Redesigning a nanobody against an Anabaena ATPase

The target is an ATPase from Anabaena sp. FACHB-1237, possibly just one domain of it: MDNLLSQVKAESSAINSVNIGNISIFGGADKSYESDPLMDNLLSQVKGDIAKKEAEEELRKQAEIAREKQRQAEIKAQELVKLEKQAQEWLKKLDPLSTEGLWFEGFARNYPSKLAAAIDYLNDN

The starting nanobody, numbered sequentially along the chain: QVQLVESGGGLVQAGDSLRLSCAASGRTDSIKILGWFRQAPGKERERVASIFIPLNIIDYADSVKGRFTISRDNAKRTLYLQMNTLKPEDTAVYYCAARTRSGKDYWGQGTQVTVSS

Structure prediction before any mutation:
């Protein structure tokens, strides 16, 4: 109770001295430290609302990260399909006895397939 | 335009070593693949060793694997072929070659390597 009230008023610590003095005068010693049920309910509700908003913001951030990962995966998958088609067509036209065919033959020996080699050979230079 | 000039060839005996050099000039930043080819009299040109620069992939013909080493020095724009344990079968004209990103091939004039038994 006092934590949330202090935090609600914690825009400055100078409020703490005013708060303490005024409350003590009004209620006498025993009533000065007792929270009334309406103030306790209000403070508990504000604390719960802050916690809810923080949890909702975190879920939103995690959902945004997940959506971005999915978008990047979809873009990458579409790019790979395009590169695969280009590599297949290039392989059909490649003369293995040409100078490029000789270059590619050496390059491709480091790959599990000619298609995999062609994708890297053609991509990213 | 890329220009390639080989050097380091000569006459050696079986078991000897030689180091070939290839000086590159011109638009060498456009080069995608560097390598060495050789051609013996009456035979077709064969690829000896190559470097695919973007991925730094090196490959050797089976006949030279373990004996020859390809390397380059980017600061000097020079490609090397270290040839160890030379055999009479290695006798050939050795050519430095480059392929650019635009798909054009450039060749040196070649350097003769002769290995006597």

Every structure and outcome here is computed from a model of the interface, and none is measured.

Does L34E + S50Q reduce the binder's predicted affinity for the target? Leu34 in CDR1 grazes the target's Trp103, and Ser50 in CDR2 rests against it.

Prediction: No, affinity seems to increase, and this becomes the best design so far. Glu34 stays marginal, while Gln50 hydrogen-bonds to the target's Trp103 backbone and reaches Gly106. That longer reach may help, though neither swap is tested alone.

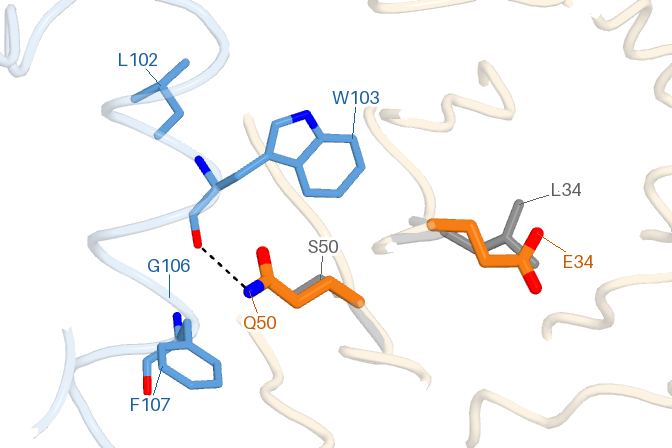
S50Q + L34E near the target's Trp103 and Gly106, with old side chains gray, new ones orange and target residues blue. Here and below, any dashes link polar atoms that lie close in one sampled model; only those that persist from model to model count as bonds in the text.

Does Q50S + I57L + A97M strengthen or weaken the modelled complex? Gln50 and CDR3's Ala97 both meet the target's Trp103, while CDR2's Ile57 lies against its Phe107, Asn110 and Tyr111.

Prediction: It weakens it greatly. No reliable binding arrangement emerges, so contacts cannot explain why. Methionine may be too bulky for alanine's place.

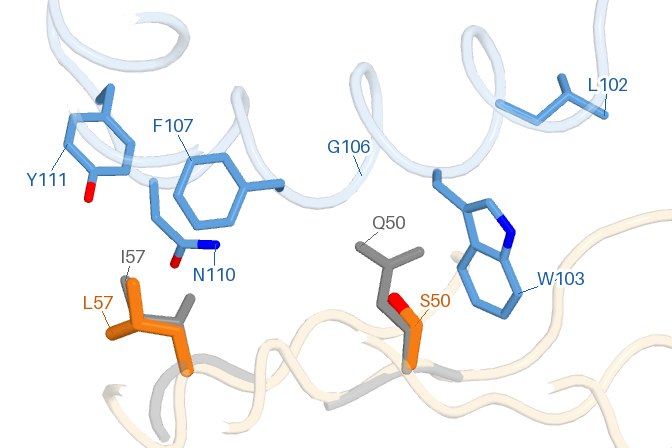
Q50S + I57L laid onto the earlier pose, near the target's Trp103 and Phe107.

Would E34K + I57L + D59S be predicted to bind more weakly than the best design so far, or more strongly? Glu34 is peripheral, Ile57 covers the target's Phe107, and CDR2's Asp59 forms a salt bridge with its Arg109.

Prediction: Probably neither, so the swaps are dropped. Lys34 remains peripheral and Leu57 keeps isoleucine's contacts. Ser59 hydrogen-bonds to the target's Gly106 backbone, perhaps offsetting the lost bridge.

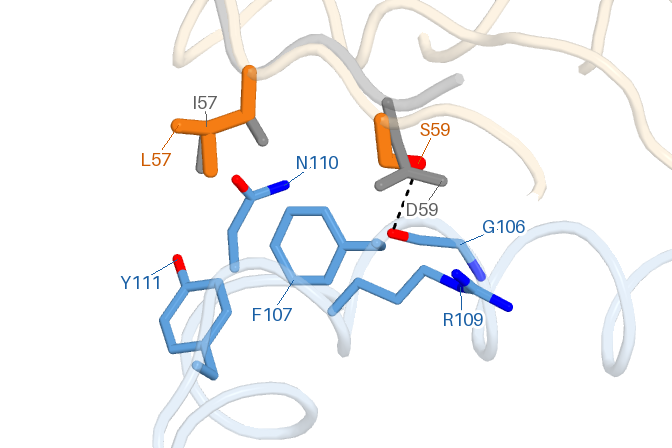
D59S + I57L beside the target's Gly106, Phe107 and Arg109.

Is E34D + R101F + D105N worth making? Glu34 skims the target's Trp103. In CDR3, Arg101 brushes the target's Asp124, and Asp105 touches its Thr99 and hydrogen-bonds to its Trp103.

Prediction: Probably not, as binding falls steeply. The model cannot place this mutant with confidence, leaving the cause open.

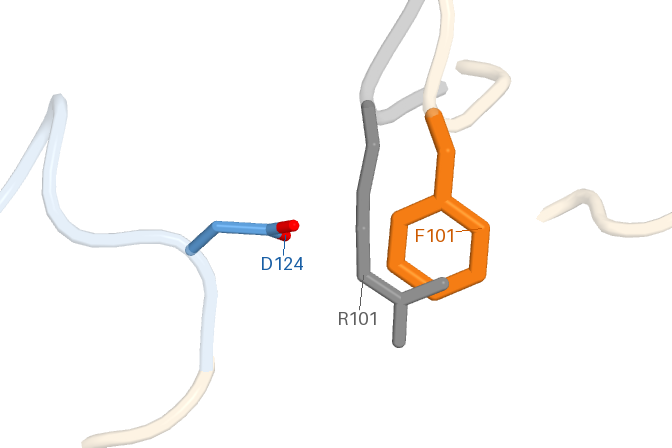
R101F laid onto the earlier pose, near the target's Asp124.

Does F52Y + L55R + G103R cost any predicted binding? In CDR2, Phe52 sits against the target's Phe107 and Tyr121, and Leu55 against its Phe107 and Asp120. CDR3's Gly103 has no lasting contact.

Prediction: No, it gains binding and is carried forward. Tyr52 keeps the ring contacts and hydrogen-bonds to the target's Asp124. Arg55 bridges to the target's Asp120 and Asp124, and Arg103 just reaches its Glu100 and Leu122. A hydroxyl and added positive charge plausibly suit this acidic surface.

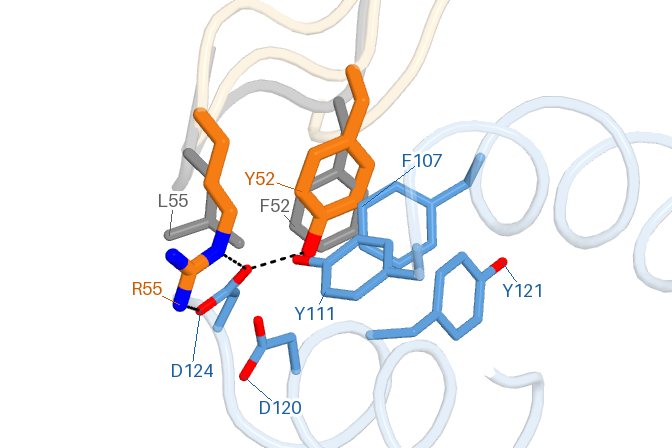
F52Y + L55R among the target's Phe107, Asp120, Tyr121 and Asp124.

Does Y52W + I57L + D59F reduce the computed affinity? Tyr52 bonds to the target's Asp124, Ile57 touches its Phe107 and Asn110, and Asp59 pairs with its Arg109.

Prediction: Yes, affinity seems to decrease. Trp52 keeps the packing but loses the hydrogen bond, Leu57 makes only slight contact, and Phe59 cannot form a salt bridge. Larger rings apparently fail to repay the lost polar contacts.

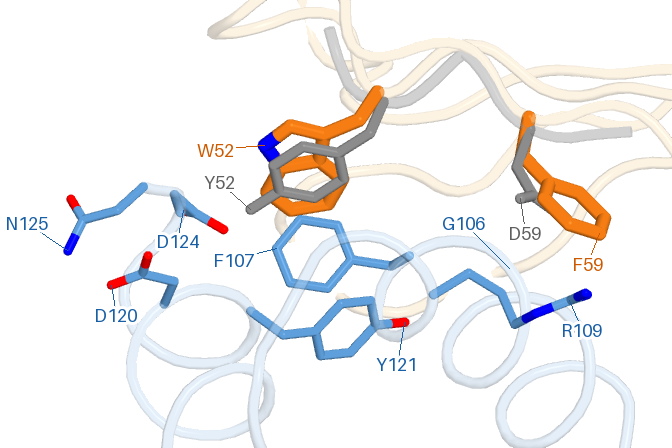
Y52W + D59F near the target's Phe107, Arg109 and Asp124.

Does Y52G + R99K strengthen or weaken the modelled complex? Tyr52 spans the target's Phe107, Tyr121 and Asp124, while CDR3's Arg99 leans on its Trp103 and pairs with its Glu100.

Prediction: It weakens it sharply. Lys99 preserves its salt bridge, but Gly52 holds nothing, and neighboring Arg55 loses its bridge to the target's Asp124. The missing ring is the likelier cause.

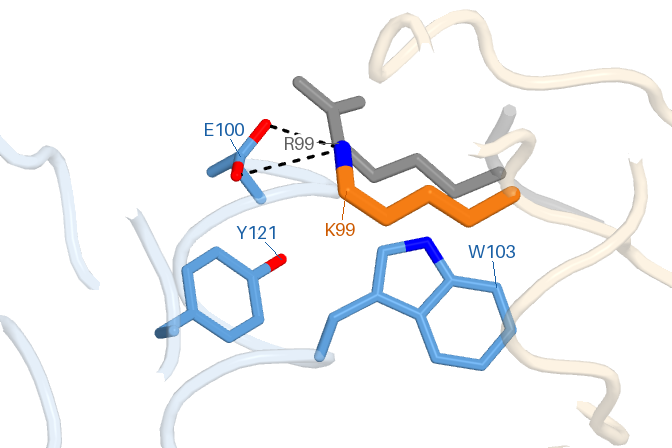
R99K beside the target's Glu100, Trp103 and Tyr121.

Would I57A + D59T + R99F be expected to bind more weakly or more strongly? Ile57 rests on the target's Phe107 and Asn110, while Asp59 and Arg99 pair with its Arg109 and Glu100, respectively.

Prediction: Much more weakly, most likely. Thr59 bonds to the target's Gly106 backbone and Phe99 meets its Trp103 and Tyr121, but both bridges vanish and Ala57 falls short of its Phe107. These losses may add up.

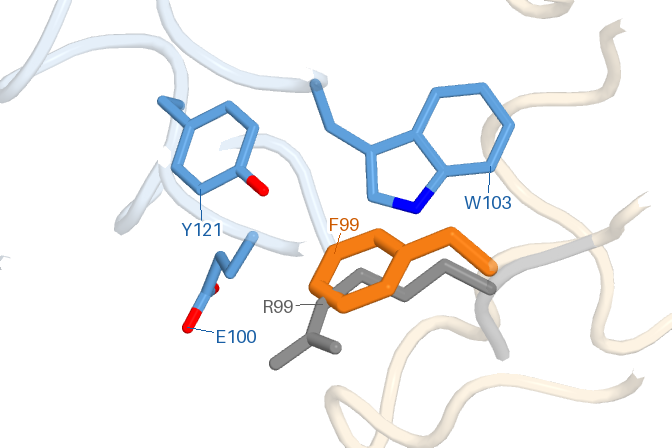
R99F beside the target's Glu100, Trp103 and Tyr121.

Is Y52P + I57F + R99K worth making? Tyr52 and Ile57 share the target's Phe107, and Arg99 pairs with its Glu100.

Prediction: Probably not, as binding drops heavily. Lys99 again keeps the bridge, but Pro52 loses steady contact and Phe57 touches only the target's Asn110. Losing both holds on the target's Phe107 probably matters.

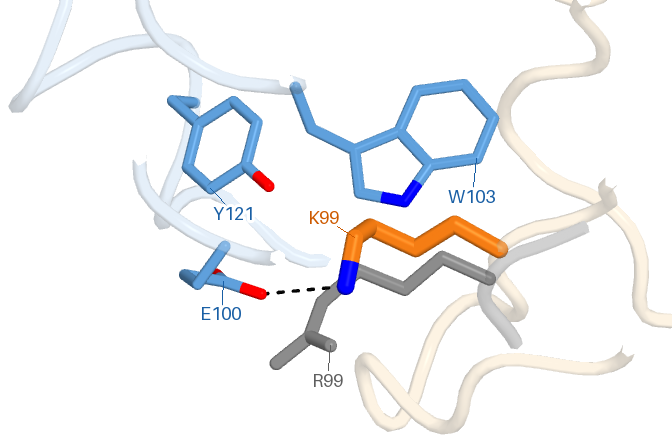
R99K with the target's Glu100, Trp103 and Tyr121.

Does Q50S + R99I + K104Q cost any predicted binding? Gln50 bonds to the target's Trp103 backbone, Arg99 bridges to its Glu100, and CDR3's Lys104 has no stable partner.

Prediction: No, it gains binding and becomes the best design so far. Ser50 only grazes the target's Trp103, which Tyr52 now reaches, and Gln104 stays unengaged. Ile99 fits against the target's Thr99 and Glu100, while Arg103 now bridges to that glutamate. Compact packing may suffice at 99 once another residue supplies the charge.

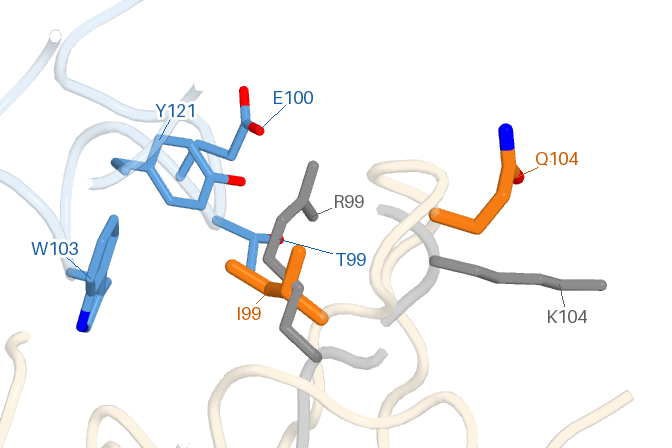
R99I + K104Q near the target's Thr99, Glu100 and Trp103.

Does Y52Q + P54F reduce the computed affinity? Tyr52 touches the target's Trp103, Phe107 and Tyr121, and bonds to its Asp124 and the backbone of its Asp120. CDR2's Pro54 rests on that same Asp124.

Prediction: Yes, affinity seems to decrease greatly. Gln52 retains only the target's Trp103 and Phe107, and Phe54 finds no steady partner. Polarity alone seems a poor substitute for tyrosine, though losing proline could also reshape the loop.

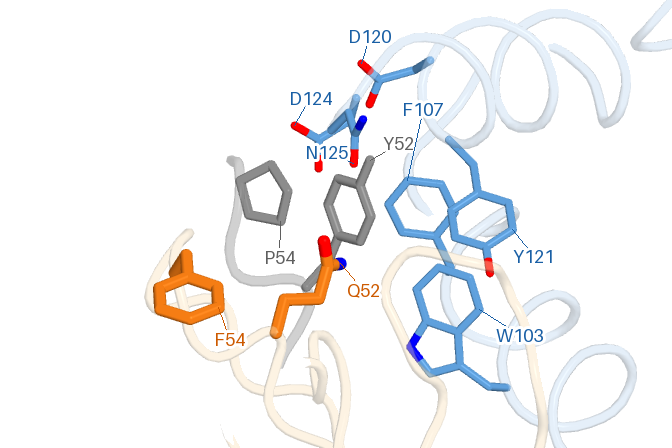
Y52Q + P54F near the target's Phe107, Tyr121 and Asp124.

Does S50M + R103F + D105S strengthen or weaken the modelled complex? Ser50 skims the target's Trp103, Arg103 pairs with its Glu100 and touches its Tyr121 and Leu122, and Asp105 bonds to its Thr99.

Prediction: It weakens it considerably. Met50 presses on the target's Trp103, Phe103 reaches its Trp90 and Leu94, and Ser105 bonds to its Glu100. The extra greasy contact may not compensate for losing Arg103's salt bridge.

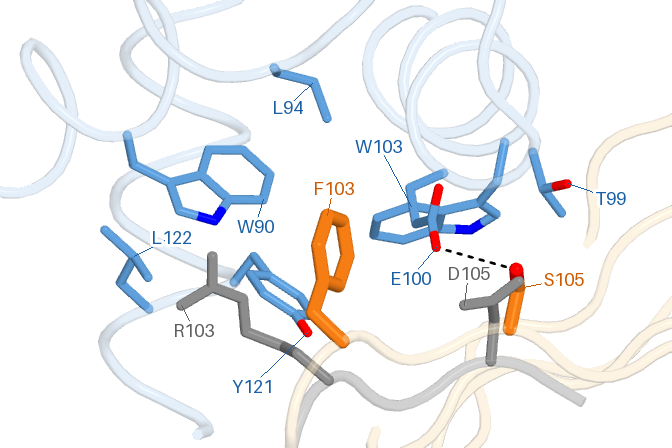
R103F + D105S among the target's Trp90, Thr99, Glu100 and Trp103.

Would Y52F + R55N + I57N be predicted to bind more weakly or more strongly? Tyr52 and Arg55 both engage the target's Asp120 and Asp124, and Ile57 lies on its Phe107 and Asn110.

Prediction: Far more weakly, most likely. Asn55 and Asn57 hydrogen-bond to the target's Asp120 and Asn110, respectively, but Phe52 lacks the hydroxyl and both salt bridges from 55 disappear. This suggests that the acidic patch matters.

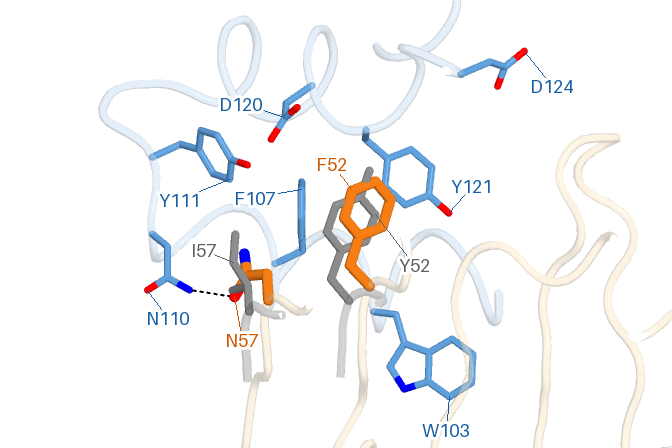
Y52F + I57N near the target's Phe107, Asn110, Asp120 and Asp124.

Is D59E + I99A + D105H worth making? Asp59 touches the target's Gly106, Ile99 its Thr99 and Glu100, and Asp105 hydrogen-bonds to its Thr99.

Prediction: Probably not, as binding falls a long way. Glu59 gains a bond to the target's Asn110, but Ala99 loses contact and His105 packs without the hydrogen bond. CDR3's looser hold on the target's Thr99 may be responsible.

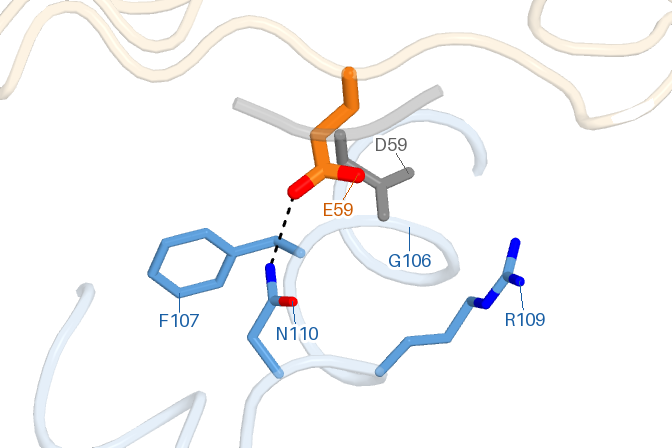
D59E beside the target's Gly106, Arg109 and Asn110.

Does D29F + E34I + N56D cost any predicted binding? Asp29 and Glu34 in CDR1 and Asn56 in CDR2 have no consistent target contact.

Prediction: No cost, as binding holds, but the swaps are not kept. Their replacements also stay clear of the target, which probably explains the tie.

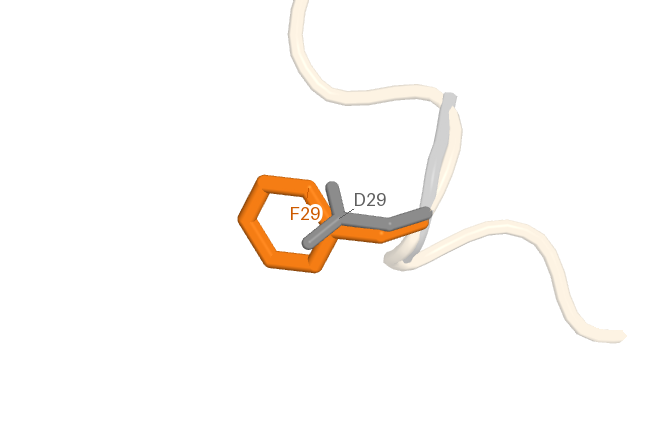
D29F, with no target residue close enough to draw.

The best design overall carries L34E + F52Y + L55R + R99I + G103R + K104Q, with Ser50 restored, and is predicted to bind far better than the start: QVQLVESGGGLVQAGDSLRLSCAASGRTDSIKIEGWFRQAPGKERERVASIYIPRNIIDYADSVKGRFTISRDNAKRTLYLQMNTLKPEDTAVYYCAAITRSRQDYWGQGTQVTVSS

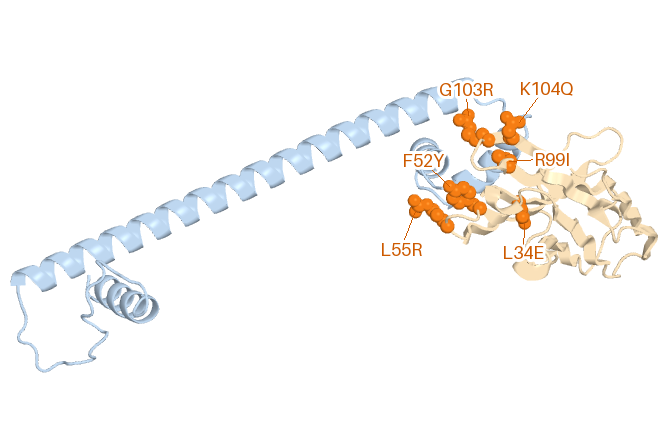
The final complex, with the target pale blue, the binder pale orange and side chains that differ from the start as orange spheres.

What does this target want from a binder? The predictions favor covering its aromatic Trp103, Phe107 and Tyr121 while pairing with the nearby acids. On the binder, that means tyrosine at 52 for both ring and hydroxyl, with Ile33 and Ile57 packing alongside. They favor Arg55 facing the target's Asp120 and Asp124, Arg103 facing its Glu100, and Ile99 and Asp105 against its Thr99. Binder positions 29, 34 and 56 look tolerant. The predictions disfavor replacing Tyr52, shrinking 57 or 99 to alanine, and trading the arginines at 55 and 103 for neutral side chains. Because the swaps come in groups, each preference remains an inference.